# Shaping a helical minibinder for a NifB/NifX family protein

The target is a NifB/NifX family molybdenum-iron cluster-binding protein from Thermococcus sp.

Target sequence: MRVAVPSDEGFDGNAVPFEKAKSFAIAEVGPDGIKEIKVLKPEENMGDELKKEGVELVLAPEVSKEITLRLARMGITVLTGFSGKVKDVMMTALKSTVRDSLKAGLTMAKIGKKMVDRRF

Starting minibinder, 67 residues: SNVEILIKFLKMFARKIKMYAMMVRQAREEGDEELLEESRNALRFHMRAYRQLLKVTIEVIEEELAQ

Folding the sequences together gives this model.
Amino acid sequence: MRVAVPSDEGFDGNAVPFEKAKSFAIAEVGPDGIKEIKVLKPEENMGDELKKEGVELVLAPEVSKEITLRLARMGITVLTGFSGKVKDVMMTALKSTVRDSLKAGLTMAKIGKKMVDRRF
Amino acid sequence: SNVEILIKFLKMFARKIKMYAMMVRQAREEGDEELLEESRNALRFHMRAYRQLLKVTIEVIEEELAQ
Repeated sequence: MRVAVPSDEGFDGNAVPFEKAKSFAIAEVGPDGIKEIKVLKPEENMGDELKKEGVELVLAPEVSKEITLRLARMGITVLTGFSGKVKDVMMTALKSTVRDSLKAGLTMAKIGKKMVDRRF
Repeated sequence: SNVEILIKFLKMFARKIKMYAMMVRQAREEGDEELLEESRNALRFHMRAYRQLLKVTIEVIEEELAQ
């Protein structure tokens, strides 16, 4: 999953309100951890730039309702209340996932089997 | 419309909440404390996301009704 965080100094900075960003830090967040992809400069058409990079989620301290709706029309989810260091915000996004492990895979398979067996 | 798009996101998060709730139950049944903790964290995150998205959706609906 590609995540963007508006920032005052790329990955090494703090998360800032979307409208006050000096940069946008973009990472791939998934079972294997966080992969830093790139840092974008602010653009007037920022939603289009984030969509080009495959961003699905923006995490920020604050985002206006107008920008939230604009990004939603582009298929980008916006969540607010994410403050502090960009790297800590990315770690919070990683903690929202369950690791791709043998135990997790077996648990998902058992859930699927229970759903099928209940039909009989 | 903006409401239709927001409802689509709400449905996506609702499906994830259901999945993680099932994982919490299964991990508890198996005594898998690591998976239980991870599944609880994921559940809390998606419930937070759902509540925030719902608030935005209600605000948009109220604005459209006032026009």

The binder lays two helices across a broad site. At one end is a target helix carrying Lys65, Leu69, Ala72 and Arg73. In the middle, the target's Leu79 and Thr80 lie on a strand, near Phe82, Thr92 and Ser96. Beyond them, a target loop containing Val98 and Arg99 leads into a helix bearing Lys103, Thr107 and Lys114.

The structures and binding outcomes described here are all computational, predicted rather than measured. Each candidate adds a binder mutation to the best design so far and is compared with it.

## The second helix along the site

The first candidate, S39L, is disfavored by the calculation. Ser39, on the binder's second helix, only grazes target Val98. Leucine might seem a natural partner for valine, but this candidate cannot be placed reliably on the target. The position may lack room for a larger side chain, though there are no dependable new contacts to confirm that.

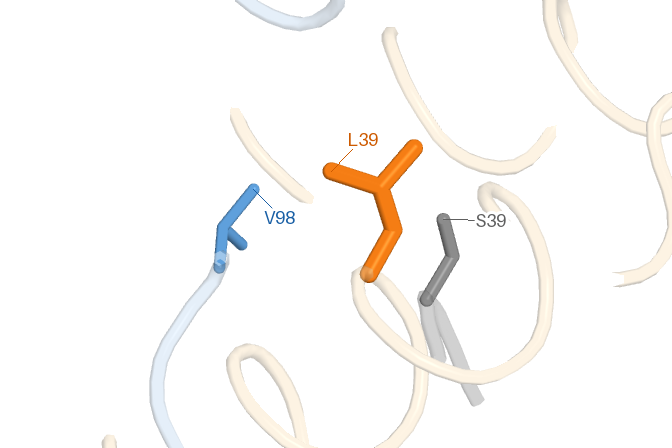
S39L beside target Val98, with the old side chain in gray, the new one in orange and the target in blue. Dashes in these pictures mark polar contacts in a single prediction; the description keeps to bonds found in a majority of the models.

F45Y is predicted to be severely damaging. Binder Phe45 nestles among the target's Leu79, Phe82, Thr92 and Ser96. Tyrosine adds only a hydroxyl, yet the calculation no longer settles on a binding arrangement. A plausible reading is that this largely nonpolar pocket has neither the space nor a suitable partner for a polar group at the ring's tip.

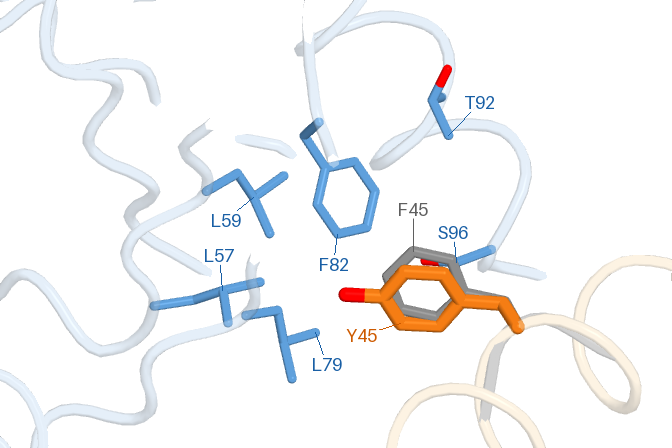
F45Y laid onto the earlier design's pose, among target Leu57, Leu59, Leu79, Phe82, Thr92 and Ser96.

Farther along the helix, V56L is predicted to be advantageous. Binder Val56 makes no lasting contact, whereas leucine, a carbon longer, reaches target Lys65 and Leu69. Lysine's stem is hydrocarbon, so both offer nonpolar surface, and covering it probably explains the gain. Elsewhere, binder Arg48 gains a hydrogen bond to the backbone of target Thr80, binder Gln52 gives up part of its contact with that threonine, and binder His46 eases away from target Ser96. V56L is carried forward.

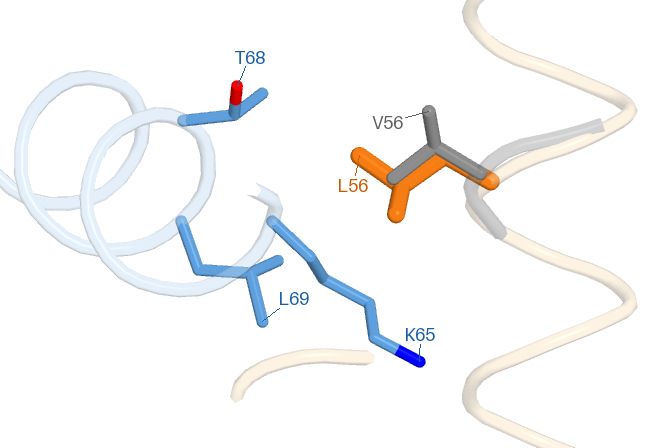
V56L with target Lys65, Thr68 and Leu69.

## The central pocket and its strand

The calculation strongly disfavors F45T. In the best design so far, binder Phe45 rests against target Leu57, Leu79, Phe82 and Ser96. With threonine, no dependable complex emerges. This short, partly polar side chain would presumably leave much of the ring's space empty.

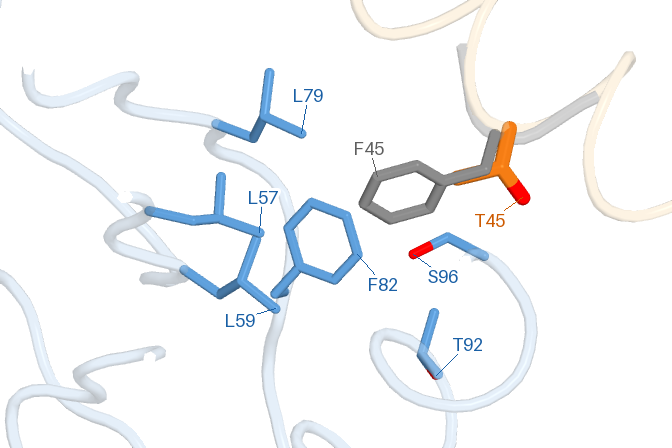
F45T superimposed on the earlier pose, with target Leu57, Leu79, Phe82 and Ser96 among the surrounding residues.

Q52S is predicted to be damaging. Binder Gln52 lies against target Leu79 while its amide forms a hydrogen bond with the backbone of target Thr80. Serine keeps neither interaction. It can form hydrogen bonds too, but appears too short to reach the strand.

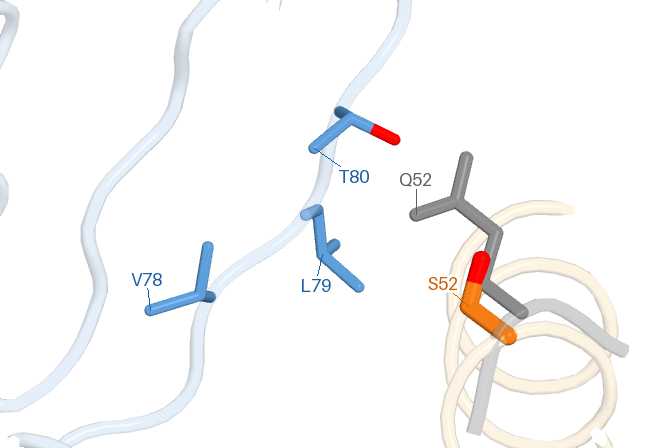
Q52S opposite target Val78, Leu79 and Thr80.

One helical turn away, A49Y is disfavored by the calculation. Binder Ala49 meets target Leu79 with its methyl group. Tyrosine keeps that contact and adds target Leu57 and Thr77, while binder Gln52 regains a hydrogen bond to target Thr80. These contacts do not explain the setback. Fitting a large, polar-tipped ring here may cost more than the added contact returns.

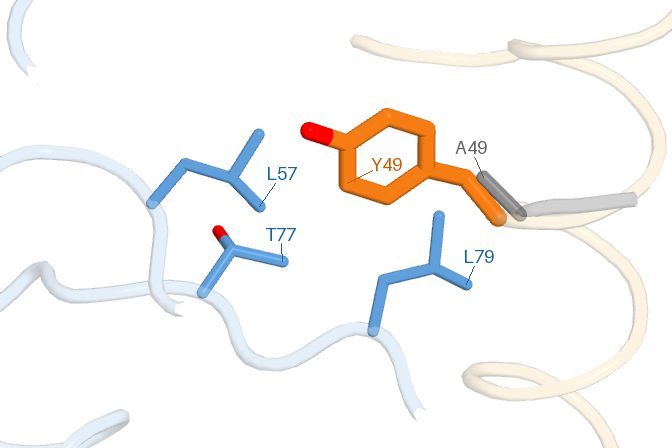
A49Y with target Leu57, Thr77 and Leu79.

## The flanks and the pocket between them

E34Y is predicted to be tolerated, with essentially no change. Binder Glu34, near the start of the second helix, has no steady partner, and tyrosine merely brushes target Arg99. Neither seems to contribute much at this edge, and the best design so far keeps glutamate.

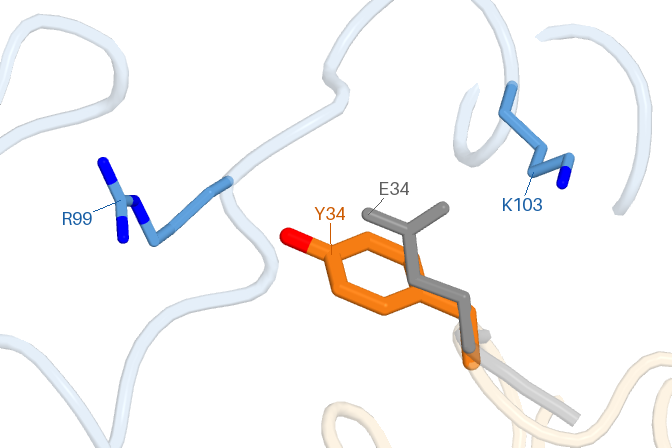
E34Y near target Arg99 and Lys103.

On the first helix, I5W is strongly disfavored by the calculation. Binder Ile5 fits against target Ala72 and Arg73. Tryptophan retains only the arginine contact, and binder Asn2 loses its hold on target Leu69. The broad indole ring probably cannot sit against this helix as neatly as isoleucine does, and so unsettles its neighbor as well.

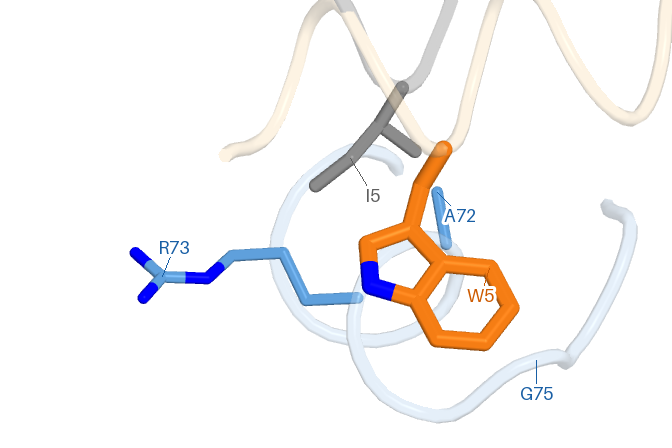
I5W beside target Ala72, Arg73 and Gly75.

V60M, toward the end of the second helix, is predicted to be damaging. Binder Val60 rests on target Leu69, but methionine meets target Ala72 and Arg73 instead, and the binder shifts. Its Asn2 trades the existing contacts with target Leu69 and Arg73 for a hydrogen bond to that arginine's backbone, and its Ile5 leaves target Ala72. Binder Leu6 and Phe9 pick up target Thr77 and Met1, respectively, apparently without compensating. Compact valine seems to let both helices seat better.

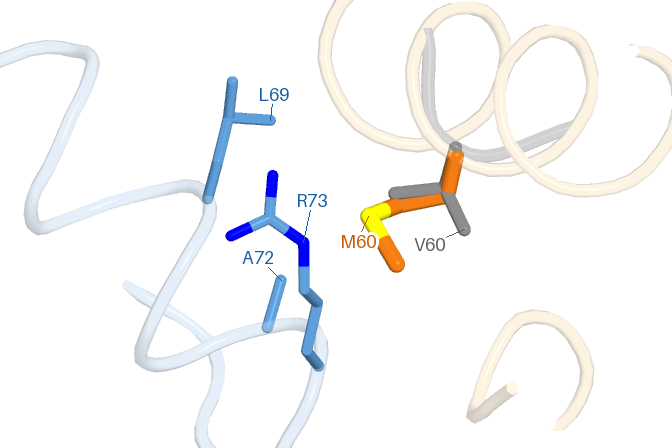
V60M with target Leu69, Ala72 and Arg73, the old binder laid onto the new pose.

Back in the central pocket, F45I is predicted to be highly damaging. Binder Phe45 contacts target Leu57, Leu79, Phe82 and Ser96, while the isoleucine candidate finds no convincing placement. Being hydrophobic is evidently not enough. Together with tyrosine and threonine, this suggests that the pocket suits the particular length, flatness and nonpolar tip of phenylalanine.

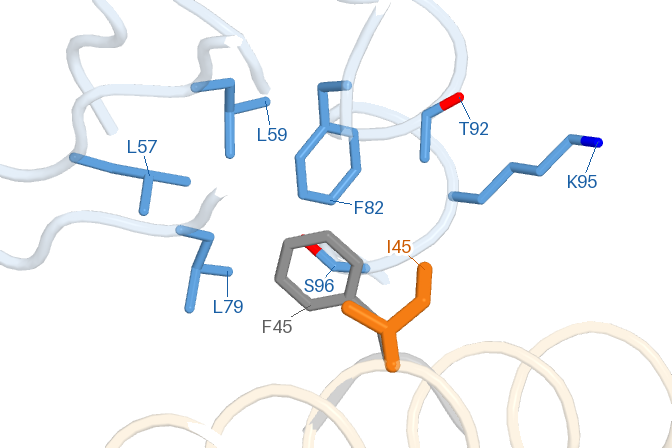
F45I overlaid on the earlier pose, amid target residues including Leu57, Leu79, Phe82, Lys95 and Ser96.

## Around the charged rim

N2D is favored by the calculation. Binder Asn2, at the start of the first helix, touches target Leu69 and forms a hydrogen bond with target Arg73. Aspartate is nearly the same size but negatively charged, and it makes a salt bridge with the arginine. That pairing likely outweighs losing both the leucine contact and a distant one between binder Glu38 and target Val98. N2D joins V56L in the best design so far.

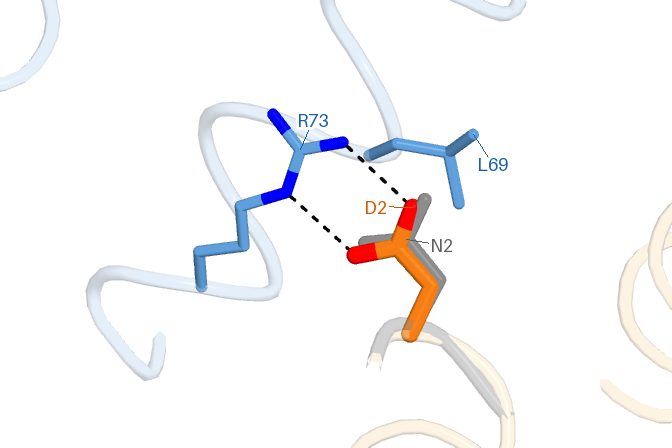
N2D with target Leu69 and Arg73.

E38K, a charge reversal on the second helix, is predicted to be damaging. Binder Glu38 now only skims target Lys95, Val98 and Arg99, and lysine is similarly loose against target Val98 and Leu102. Binder Gln26 also loses contact with target Thr107, and binder Glu29 loses its salt bridge to target Lys114. Charges act without close contact, so a positive side chain may be unwelcome near this lysine- and arginine-bearing stretch.

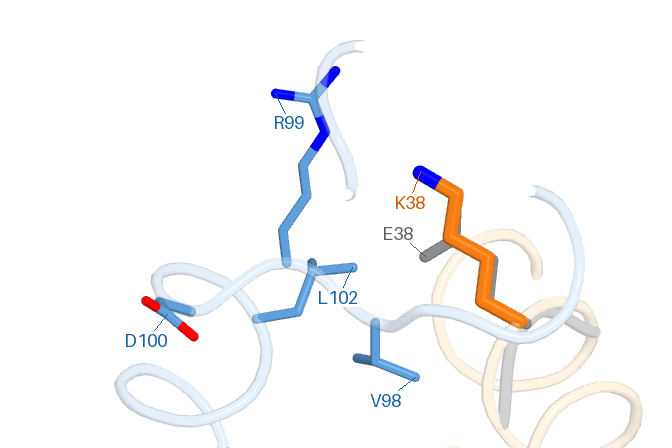
E38K near target Val98, Arg99, Asp100 and Leu102.

R48K is predicted to be tolerated, leaving the design about level. Binder Arg48 leans on target Phe82 and donates hydrogen bonds to the backbone of target Thr80 and Gly81. Lysine keeps only the ring contact, while binder Glu38 returns to target Val98. Those hydrogen bonds may be worth little, perhaps because water can replace them. Arginine stays.

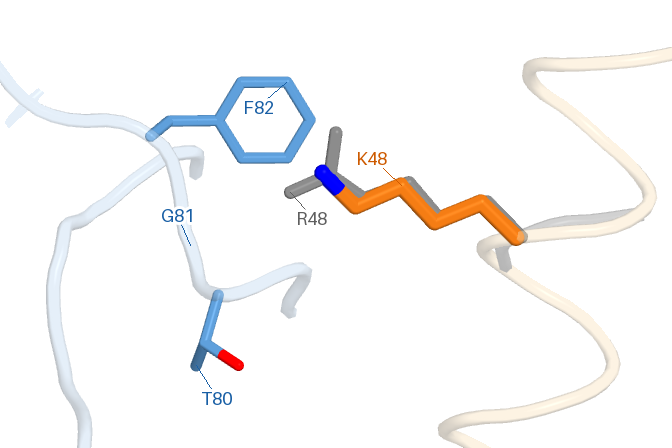
R48K alongside target Thr80, Gly81 and Phe82.

L35S is disfavored by the calculation. Binder Leu35, early in the second helix, sits against target Thr107. Serine instead forms a hydrogen bond with target Lys103, and binder Met23 parts from target Met108. A polar link to a flexible lysine is probably a poor exchange for this packing.

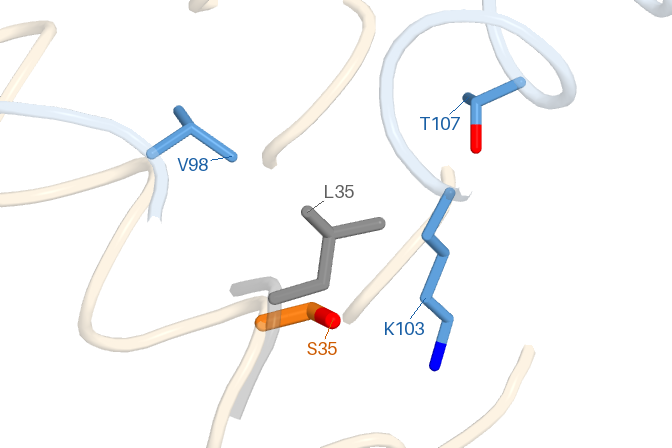
L35S with target Val98, Lys103 and Thr107.

Next door, E34K is predicted to be tolerated, with no clear gain or loss. Binder Glu34 has only a glancing contact with target Lys103. Lysine has no steady partner, though binder Glu38 again picks up target Val98. As with tyrosine, the position seems too peripheral to matter much, and the mutation is not kept.

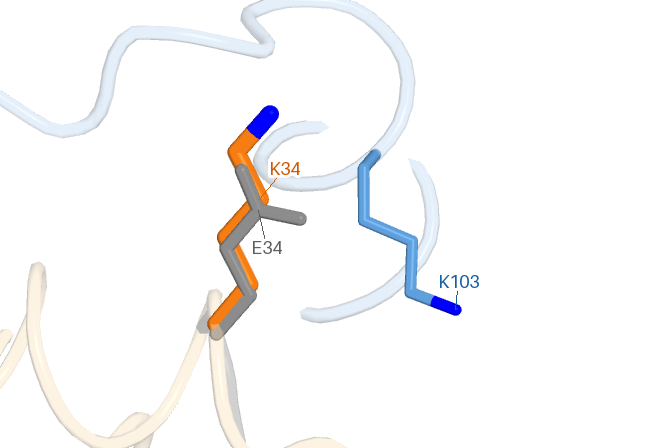
E34K near target Lys103.

## The borders of the central pocket

H46N is predicted to be advantageous. Binder His46 scarcely reaches target Ser96, whereas asparagine forms a hydrogen bond with its backbone. Nearby, binder Ala42 gains a backbone-to-backbone hydrogen bond with target Lys95 and settles against target Thr97, and binder Leu35 meets target Val98. Binder Arg48 loses its bond to the backbone of target Thr80. The smaller amide seems to let this part of the helix nestle closer than histidine's ring allows. H46N is carried forward.

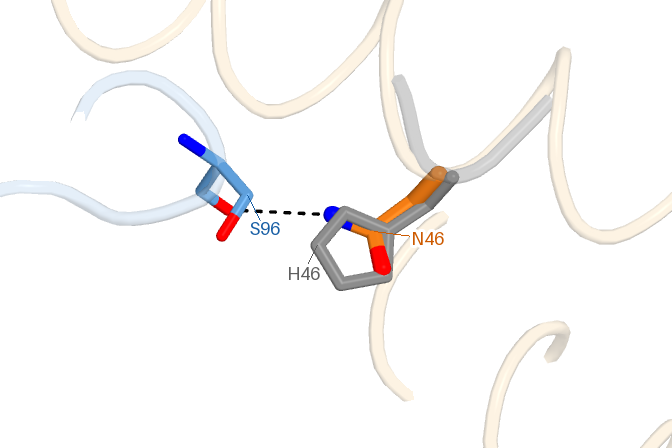
H46N beside target Ser96.

A49S is disfavored by the calculation. Binder Ala49 and its serine replacement both touch target Leu79, so the contacts alone give no reason. A hydroxyl beside leucine may have to shed water without gaining a partner. Considered with A49Y, this points to a preference for a side chain that is both small and nonpolar.

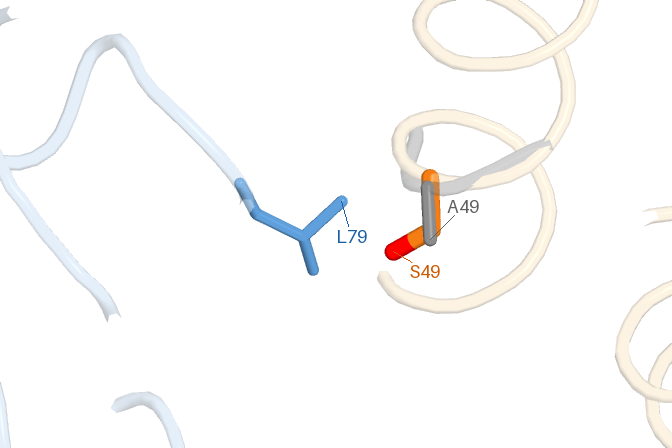
A49S against target Leu79.

## What this target wants from a binder

The best design overall is N2D/H46N/V56L, which the calculation strongly favors over the start, and its interface is modelled with confidence.

Final sequence: SDVEILIKFLKMFARKIKMYAMMVRQAREEGDEELLEESRNALRFNMRAYRQLLKLTIEVIEEELAQ

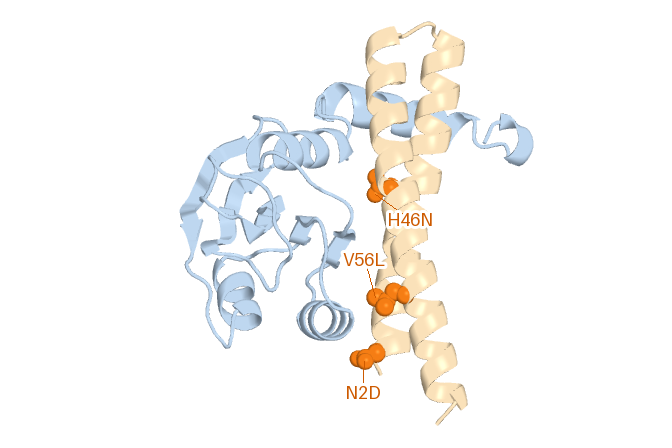
The whole final complex, with the target in pale blue, the binder in pale orange and the side chains changed by N2D/H46N/V56L as orange spheres.

At the center, the predictions favor binder Phe45 in the pocket around target Leu79 and Phe82. Tyrosine, threonine and isoleucine all fare far worse there. Around that anchor, they favor a small nonpolar Ala49 on the binder and amides of the right length to reach the target's backbone: Asn46 for target Ser96 and Gln52 for target Thr80.

Against the target helix bearing Leu69, the preferred binder residues are aliphatic and closely sized: Ile5, Leu56 and Val60. A negative charge at binder position 2 complements target Arg73. At the other end, the predictions favor keeping the binder's nonpolar Leu35, acidic Glu38 and small Ser39. Binder position 34 accepts tyrosine or lysine, and position 48 accepts lysine. The binder's Met19, Met22 and Met23 also cover nonpolar surface around target Met108 and Ile111, though no candidate tests them.

The predictions argue against extra bulk at binder positions 5, 39, 49 and 60, serine at 35, 49 or 52, and lysine at 38. The changes they reward are modest adjustments of reach, charge and hydrogen bonding that leave the central phenylalanine in place.